# Shaping a nanobody against a bacterial immunity protein

The target is immunity protein 8 of a bacterial polymorphic toxin system.

Target sequence: MNAEIKRLHSPDIHDLELYQPEVPEKFGFLLQVMVGPEGVDGEESFDIEVCTPKWLEETYGMNEVVIGRHHLIVREYNYQKIADTIQDFLRECTGESWIEVAEKVSRLGKWEFEDYID

Starting nanobody, numbered sequentially along the chain: QVQLVESGGGLVQAGGSLRLSCAASGRTDIIYATAWFRQAPGKEREFVAAVRWNGGTEYADSVKGRFTISRDNAKNTVFLQMNSLKPEDTAVYYCAALEDPRSVRTAENYDYWGQGTQVTVSS

Computed backbone of the complex, before any changes:
Amino acid sequence: MNAEIKRLHSPDIHDLELYQPEVPEKFGFLLQVMVGPEGVDGEESFDIEVCTPKWLEETYGMNEVVIGRHHLIVREYNYQKIADTIQDFLRECTGESWIEVAEKVSRLGKWEFEDYID
Amino acid sequence: QVQLVESGGGLVQAGGSLRLSCAASGRTDIIYATAWFRQAPGKEREFVAAVRWNGGTEYADSVKGRFTISRDNAKNTVFLQMNSLKPEDTAVYYCAALEDPRSVRTAENYDYWGQGTQVTVSS
């Protein structure tokens, strides 16, 4: 079973392909990567903070320690580079069940079920 | 491959309660969600309730507040507690299992099915 990007969405950005940040080196937004099994219609959200180093410096104080999980750190906004990077990561997310695949994908983006273990 | 066996059906008076069980065996590690569907004579199969691998639940509007779906992972068993039963709840109840994050409400998405158990609610 292989992971497939079903769509990319942001509640903060209306059109990711046309987005132009006001300051090219300073932005941050939530990217919801919708991922499901290849060839199947189902999908789940894996959330990524797409941001620049300058955005991090302004968002977090000098005494704050940031655990950088689920951050995609870029020097400038380039939709295709972001999409290709995510696709390359997902290419290695394989398994015998969706849960196994999704756990691997969750190393990239925050899965809404990430901490559930029964 | 997953096998599902329903039990707990029967005859009950209106206002009564029943508890259905669905025991899963085989490759239970691949189950994304387990659901109950029901089919009355001459009607199409309809969604009743589902529980996802993480414990998340969904209910049909017609059973909300009366039915509770639950899971015992140690025994690979899903339960449907049916309270305040009505004659309209009379149907064959089917357990089903889904391997993928497709809609839990859509019967055509389910990969594995039990043989069904009859529930009859008398007036």

Every structure and every effect on binding described here is a computed prediction, not a measurement.

## The CDR3 and CDR2 loops

The first trial, R102->F in the nanobody's CDR3, gives a poorer predicted binder. In the starting design, R102 rests against the target's V40. Phenylalanine might seem a natural partner for valine, but with it the model cannot place the nanobody reliably. The target's V40 sits in an acidic loop, which may suit a flexible, positive side chain better than a rigid ring. The starting design remains the parent, the best design so far and the base for the next substitution.

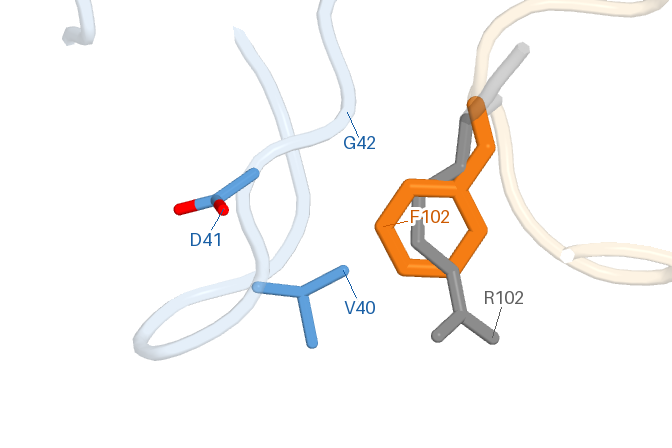
R102->F near the target's V40, D41 and G42, with the old side chain in gray, the new one in orange and target residues in blue. These views use one predicted model apiece and draw its polar contacts as dashes; the discussion ignores those that don't recur across predictions.

In CDR2, W53->L leaves predicted affinity about the same. The tryptophan lies against the target's I99, W111, F113 and Y116, with a backbone hydrogen bond to Y116. Leucine keeps I99 and F113 and reaches the target's I117, but gives up the rest. Elsewhere, the nanobody's Y32 loses its hydrogen bond to target E44, while Y32 and R52 meet target F113 and the nanobody's D100 meets target W98. Gains and losses may cancel, and the parent stays.

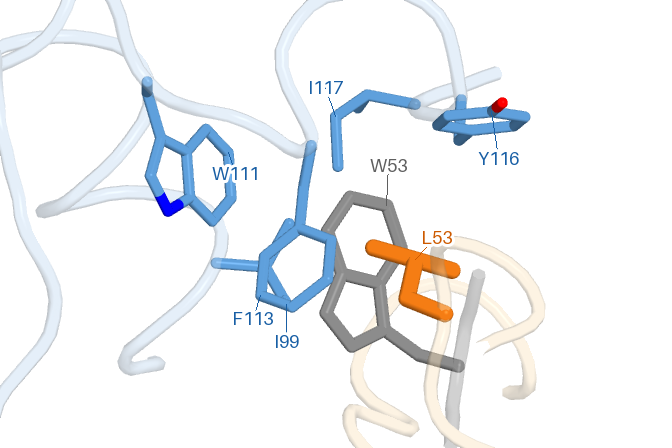
W53->L among the target's I99, W111, F113, Y116 and I117.

At the same position, W53->F is predicted to stabilize the complex. Phenylalanine keeps the tryptophan's partners and the backbone hydrogen bond, so the contacts alone do not explain the gain. Perhaps the smaller ring fits this largely aromatic patch more comfortably while still spanning residues that leucine misses. F53 is carried forward in the new parent.

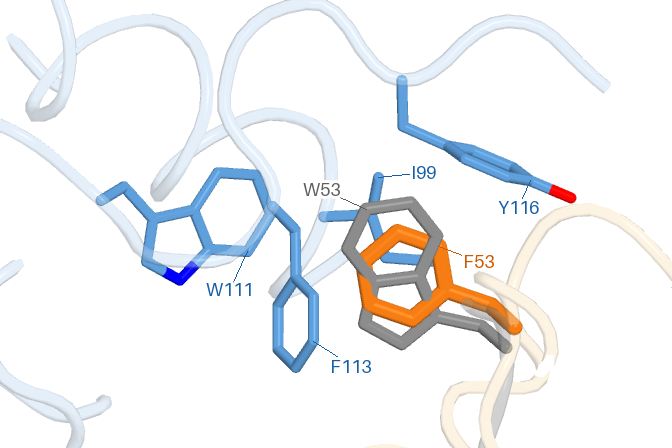
W53->F with the target's I99, W111, F113 and Y116.

## Around the target's E44, W98 and F113

With Y32->G in CDR1, the nanobody is far less likely to bind, by the model. The parent's tyrosine hydrogen-bonds to the target's E44 and leans on both E44 and W98. Glycine removes the whole side chain and makes the backbone more flexible, and no dependable binding arrangement emerges. This trial alone cannot say which loss matters.

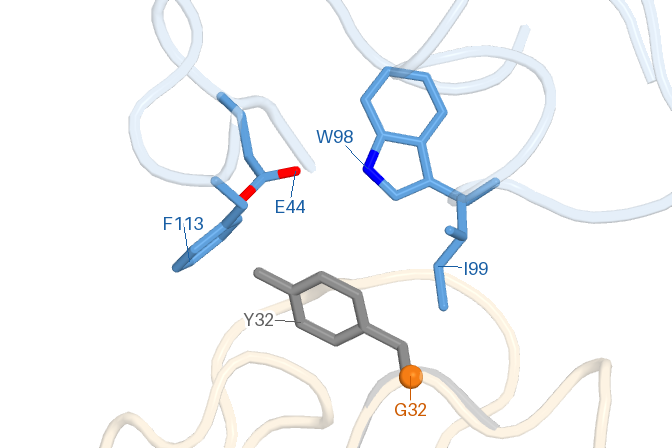
Y32->G, overlaid on the parent's pose, beside the target's E44, W98, I99 and F113.

Predicted affinity is also much lower after P101->I in CDR3. The proline nestles among the target's P37, G42, E44 and W98, whereas the isoleucine variant has no well-defined position on the target. Both side chains are nonpolar, so the likely difference is shape: proline's ring is compact and restrains its own backbone. The parent keeps P101.

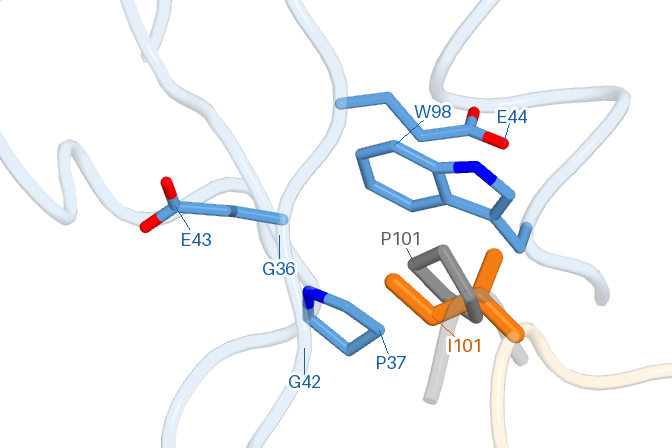
P101->I amid the target's G36, P37, G42, E43, E44 and W98.

The CDR2 substitution R52->H makes an equally good predicted binder. Arginine only grazes the target's F113, and histidine makes no consistent contact, although the nanobody's P101 gains a hydrogen bond between its backbone and that of target E43. There seems to be little to lose at this edge of the interface. The substitution is not kept.

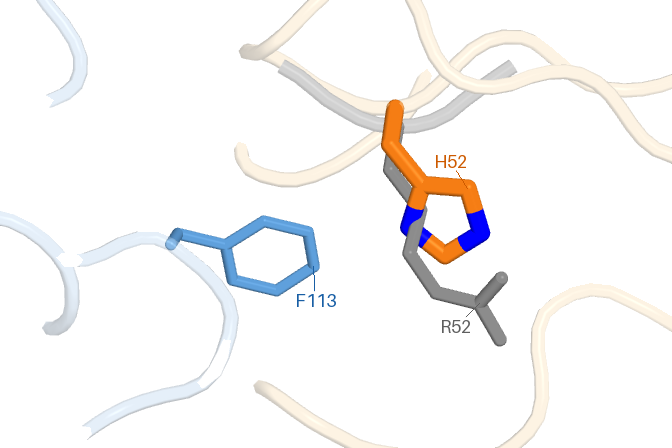
R52->H next to the target's F113.

Back in CDR1, Y32->A is predicted neither to stabilize nor to destabilize the complex appreciably. Alanine loses the hydrogen bond to the target's E44 and just brushes its W98 and I99, and the nanobody shifts. Its N54 trades target Y116 for W111, its F53 leaves target F113, and its R27 loses a salt bridge to target E96. The tyrosine thus appears replaceable when another arrangement is available, suggesting that glycine's trouble lies partly in backbone flexibility. The parent retains Y32.

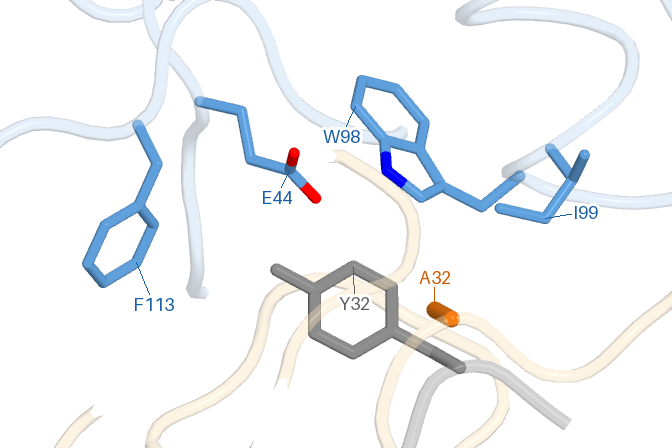
Y32->A with the target's E44, W98, I99 and F113.

P101->L yields a much poorer predicted binder. The proline's contacts with the target's P37, G42, E44 and W98 again give way to an uncertain placement. Leucine branches farther from the backbone than isoleucine does yet also fares badly, which points to added bulk or the loss of proline's ring as the cause.

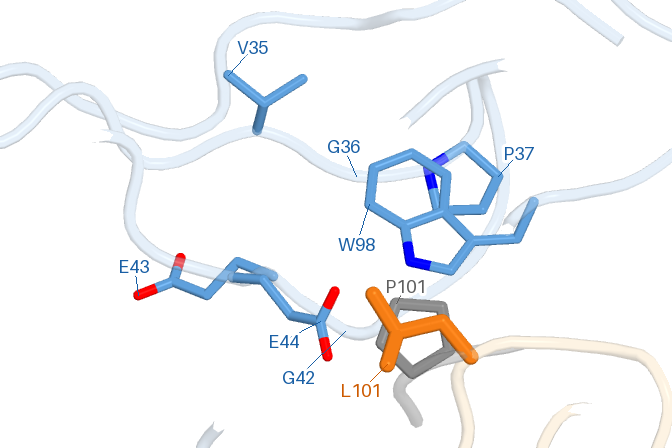
P101->L surrounded by the target's V35, G36, P37, G42, E43, E44 and W98.

By the model, Y32->H makes binding far less likely. Histidine is aromatic and can form hydrogen bonds, but the model finds no convincing complex to replace the one in which tyrosine engages the target's E44 and W98. One possibility is that this shorter, more polar ring can neither reproduce tyrosine's contacts nor allow the shift seen with alanine. The parent is unchanged.

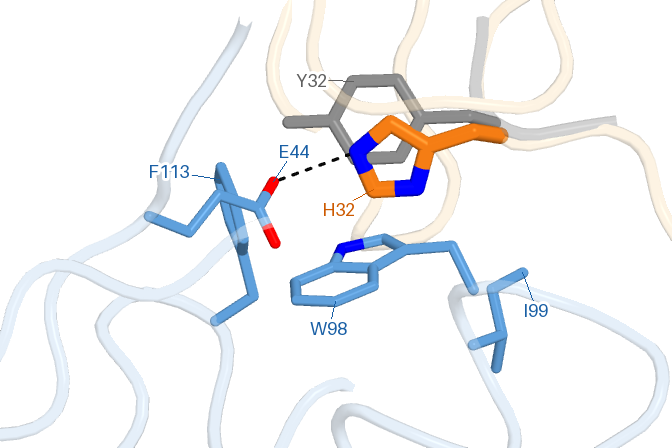
Y32->H near the target's E44, W98, I99 and F113.

## The aromatic patch and the CDR1 rim

F53->S is predicted to destabilize the complex severely. The parent's phenylalanine spans the target's I99, W111, F113 and Y116, while the serine variant finds no settled place to bind. A small polar side chain can bury little of that hydrophobic surface, so the nanobody probably loses an anchor.

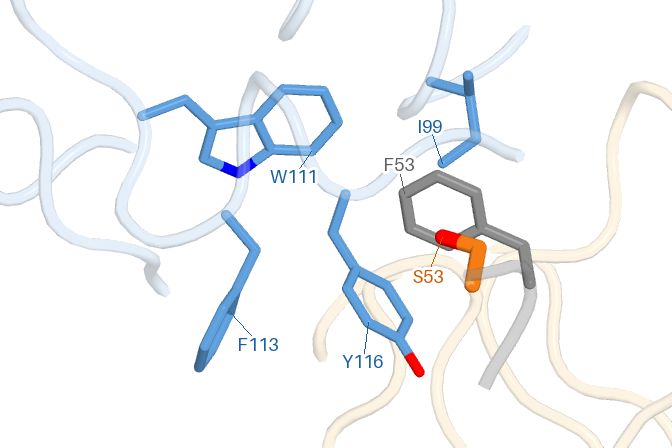
F53->S with the target's I99, W111, F113 and Y116.

With D29->N in CDR1, predicted affinity is higher. Aspartate only skims the target's S97 and I99, whereas asparagine hydrogen-bonds to target E96. The nanobody's D100 also picks up contact with target P37. Asparagine is nearly the same size as aspartate, but it is neutral and can donate a hydrogen bond, plausibly making it a better neighbor for a glutamate. N29 joins F53 in the parent.

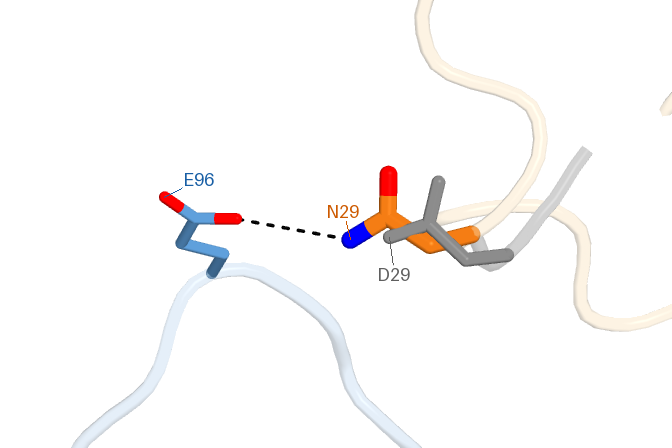
D29->N beside the target's E96.

N54->A, in CDR2, produces a far poorer predicted binder than this new parent. Alanine still touches the target's F113 and Y116, as asparagine does, and the only contact lost is between the nanobody's P101 and target E43. These contacts do not account for so large a drop. N54 stays.

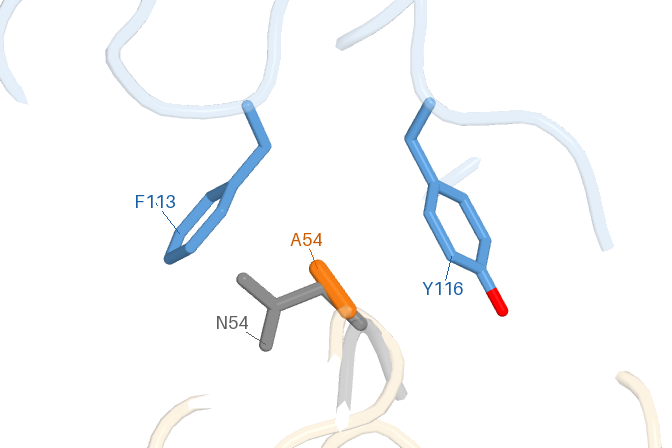
N54->A next to the target's F113 and Y116.

F53->S comes up again, now in the parent carrying N29, and predicted affinity is once more far lower. Without the ring against the target's I99, W111, F113 and Y116, the model is unsure where the nanobody belongs. The gain in CDR1 evidently cannot make up for that loss.

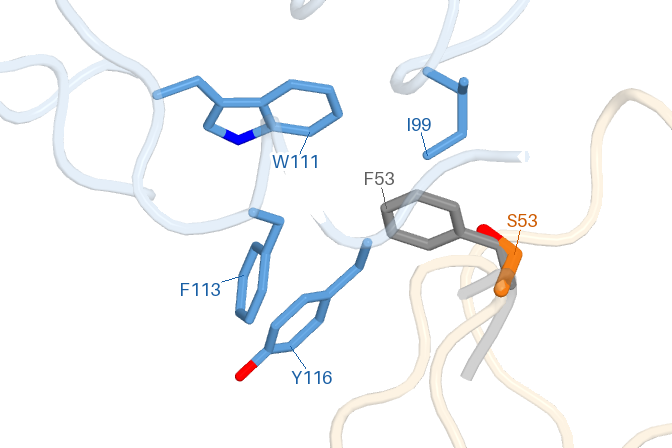
F53->S among the target's I99, W111, F113 and Y116.

F53->T likewise leaves the nanobody much less likely to bind, by the model. Of the phenylalanine's partners, threonine keeps only a faint touch on target I99. In CDR3, P101 gains a backbone hydrogen bond with target E43, but D100 and R102 lose their respective contacts with the target's P37 and V40. Taken together, the variants at nanobody position 53 suggest a need for a large hydrophobic side chain, and the parent keeps phenylalanine.

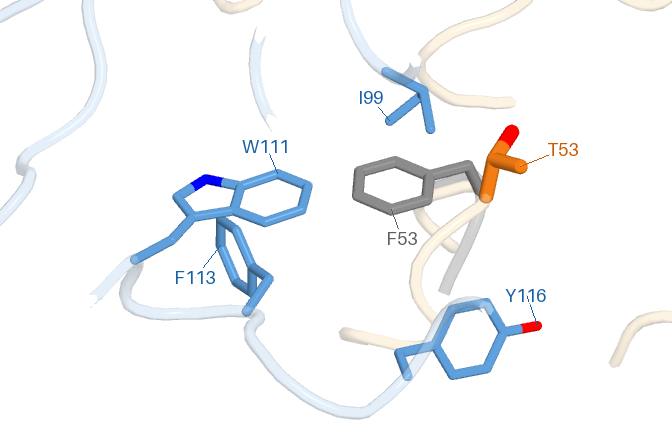
F53->T with the target's I99, W111, F113 and Y116.

## CDR3 and the target's acidic loop

D100->F is predicted to stabilize the complex greatly. The aspartate sits against the target's P37 and V40, and phenylalanine holds both while extending to target M1. Its CDR3 neighbors adjust too. P101 forms a backbone-to-backbone hydrogen bond with target E43, and R102 moves from target V40 to D41, lying against it and hydrogen-bonding to its backbone.

A likely reading is that the ring suits its nonpolar partners better than a carboxylate does, while removing a negative charge eases the approach to the target's D41 and E43. This variant becomes the parent.

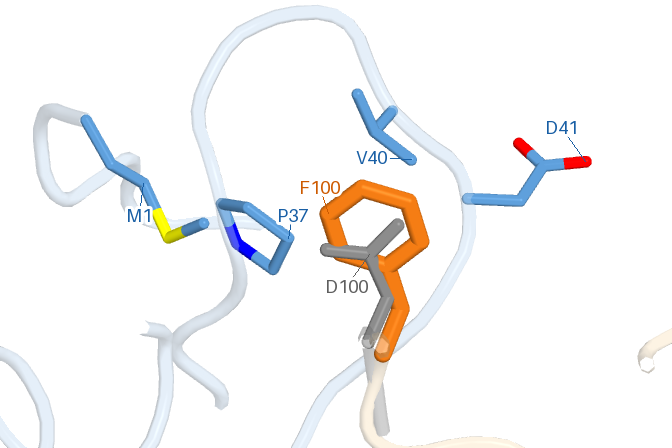
D100->F near the target's M1, P37, V40 and D41.

Next door, E99->M lowers predicted affinity. The glutamate has only glancing contact with the target's M1 and W98, and methionine keeps just the touch on W98. The nanobody's R27 gains a salt bridge with target E96, so the contacts offer no clear reason for the decline. Replacing an acidic CDR3 residue with a hydrophobic one does not automatically help, and E99 is retained.

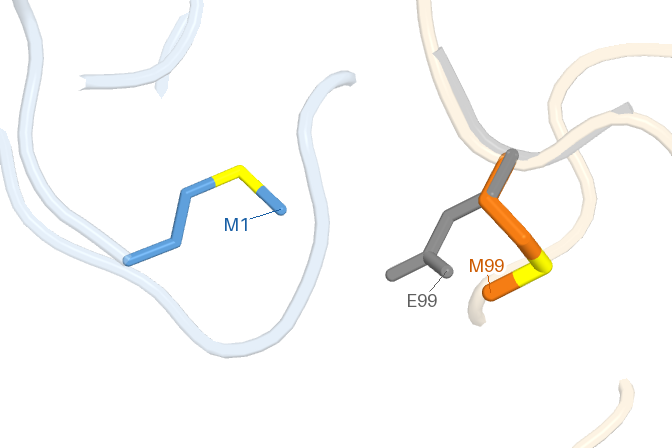
E99->M beside the target's M1.

## The interface as a whole

The best design is D29->N + W53->F + D100->F, a far better predicted binder than the starting nanobody, with a confidently modelled interface.

Final sequence: QVQLVESGGGLVQAGGSLRLSCAASGRTNIIYATAWFRQAPGKEREFVAAVRFNGGTEYADSVKGRFTISRDNAKNTVFLQMNSLKPEDTAVYYCAALEFPRSVRTAENYDYWGQGTQVTVSS

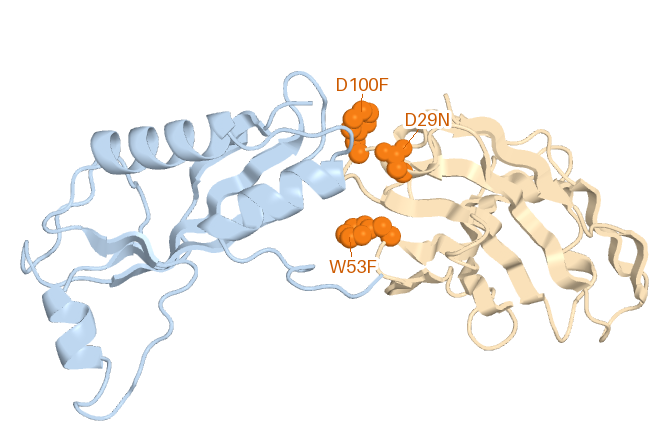
The final complex, with the target in pale blue, the nanobody in pale orange and the side chains that differ from the start as orange spheres.

The predictions favor a binder that grips two areas of this target. The patch formed by the target's I99, W111, F113 and Y116 calls for a large hydrophobic residue at nanobody position 53, with phenylalanine the best of those tried. Beside it, position 54 does much better as asparagine than as alanine.

Along the target's P37 to E44 stretch, the model favors phenylalanine at nanobody position 100 to cover nonpolar side chains, a compact proline at 101, and arginine at 102 against the acidic loop. The nanobody's Y32 engages target E44 and W98, though alanine is tolerated there with a shifted fit. At the rim, neutral asparagine is preferred to aspartate at position 29, even though its hydrogen bond to target E96 is not among the final design's main contacts.

The changes to avoid in the nanobody, by these predictions, are small polar residues at 53, branched aliphatic residues at 101, glycine or histidine at 32 and alanine at 54, along with the less costly methionine at 99 and phenylalanine at 102.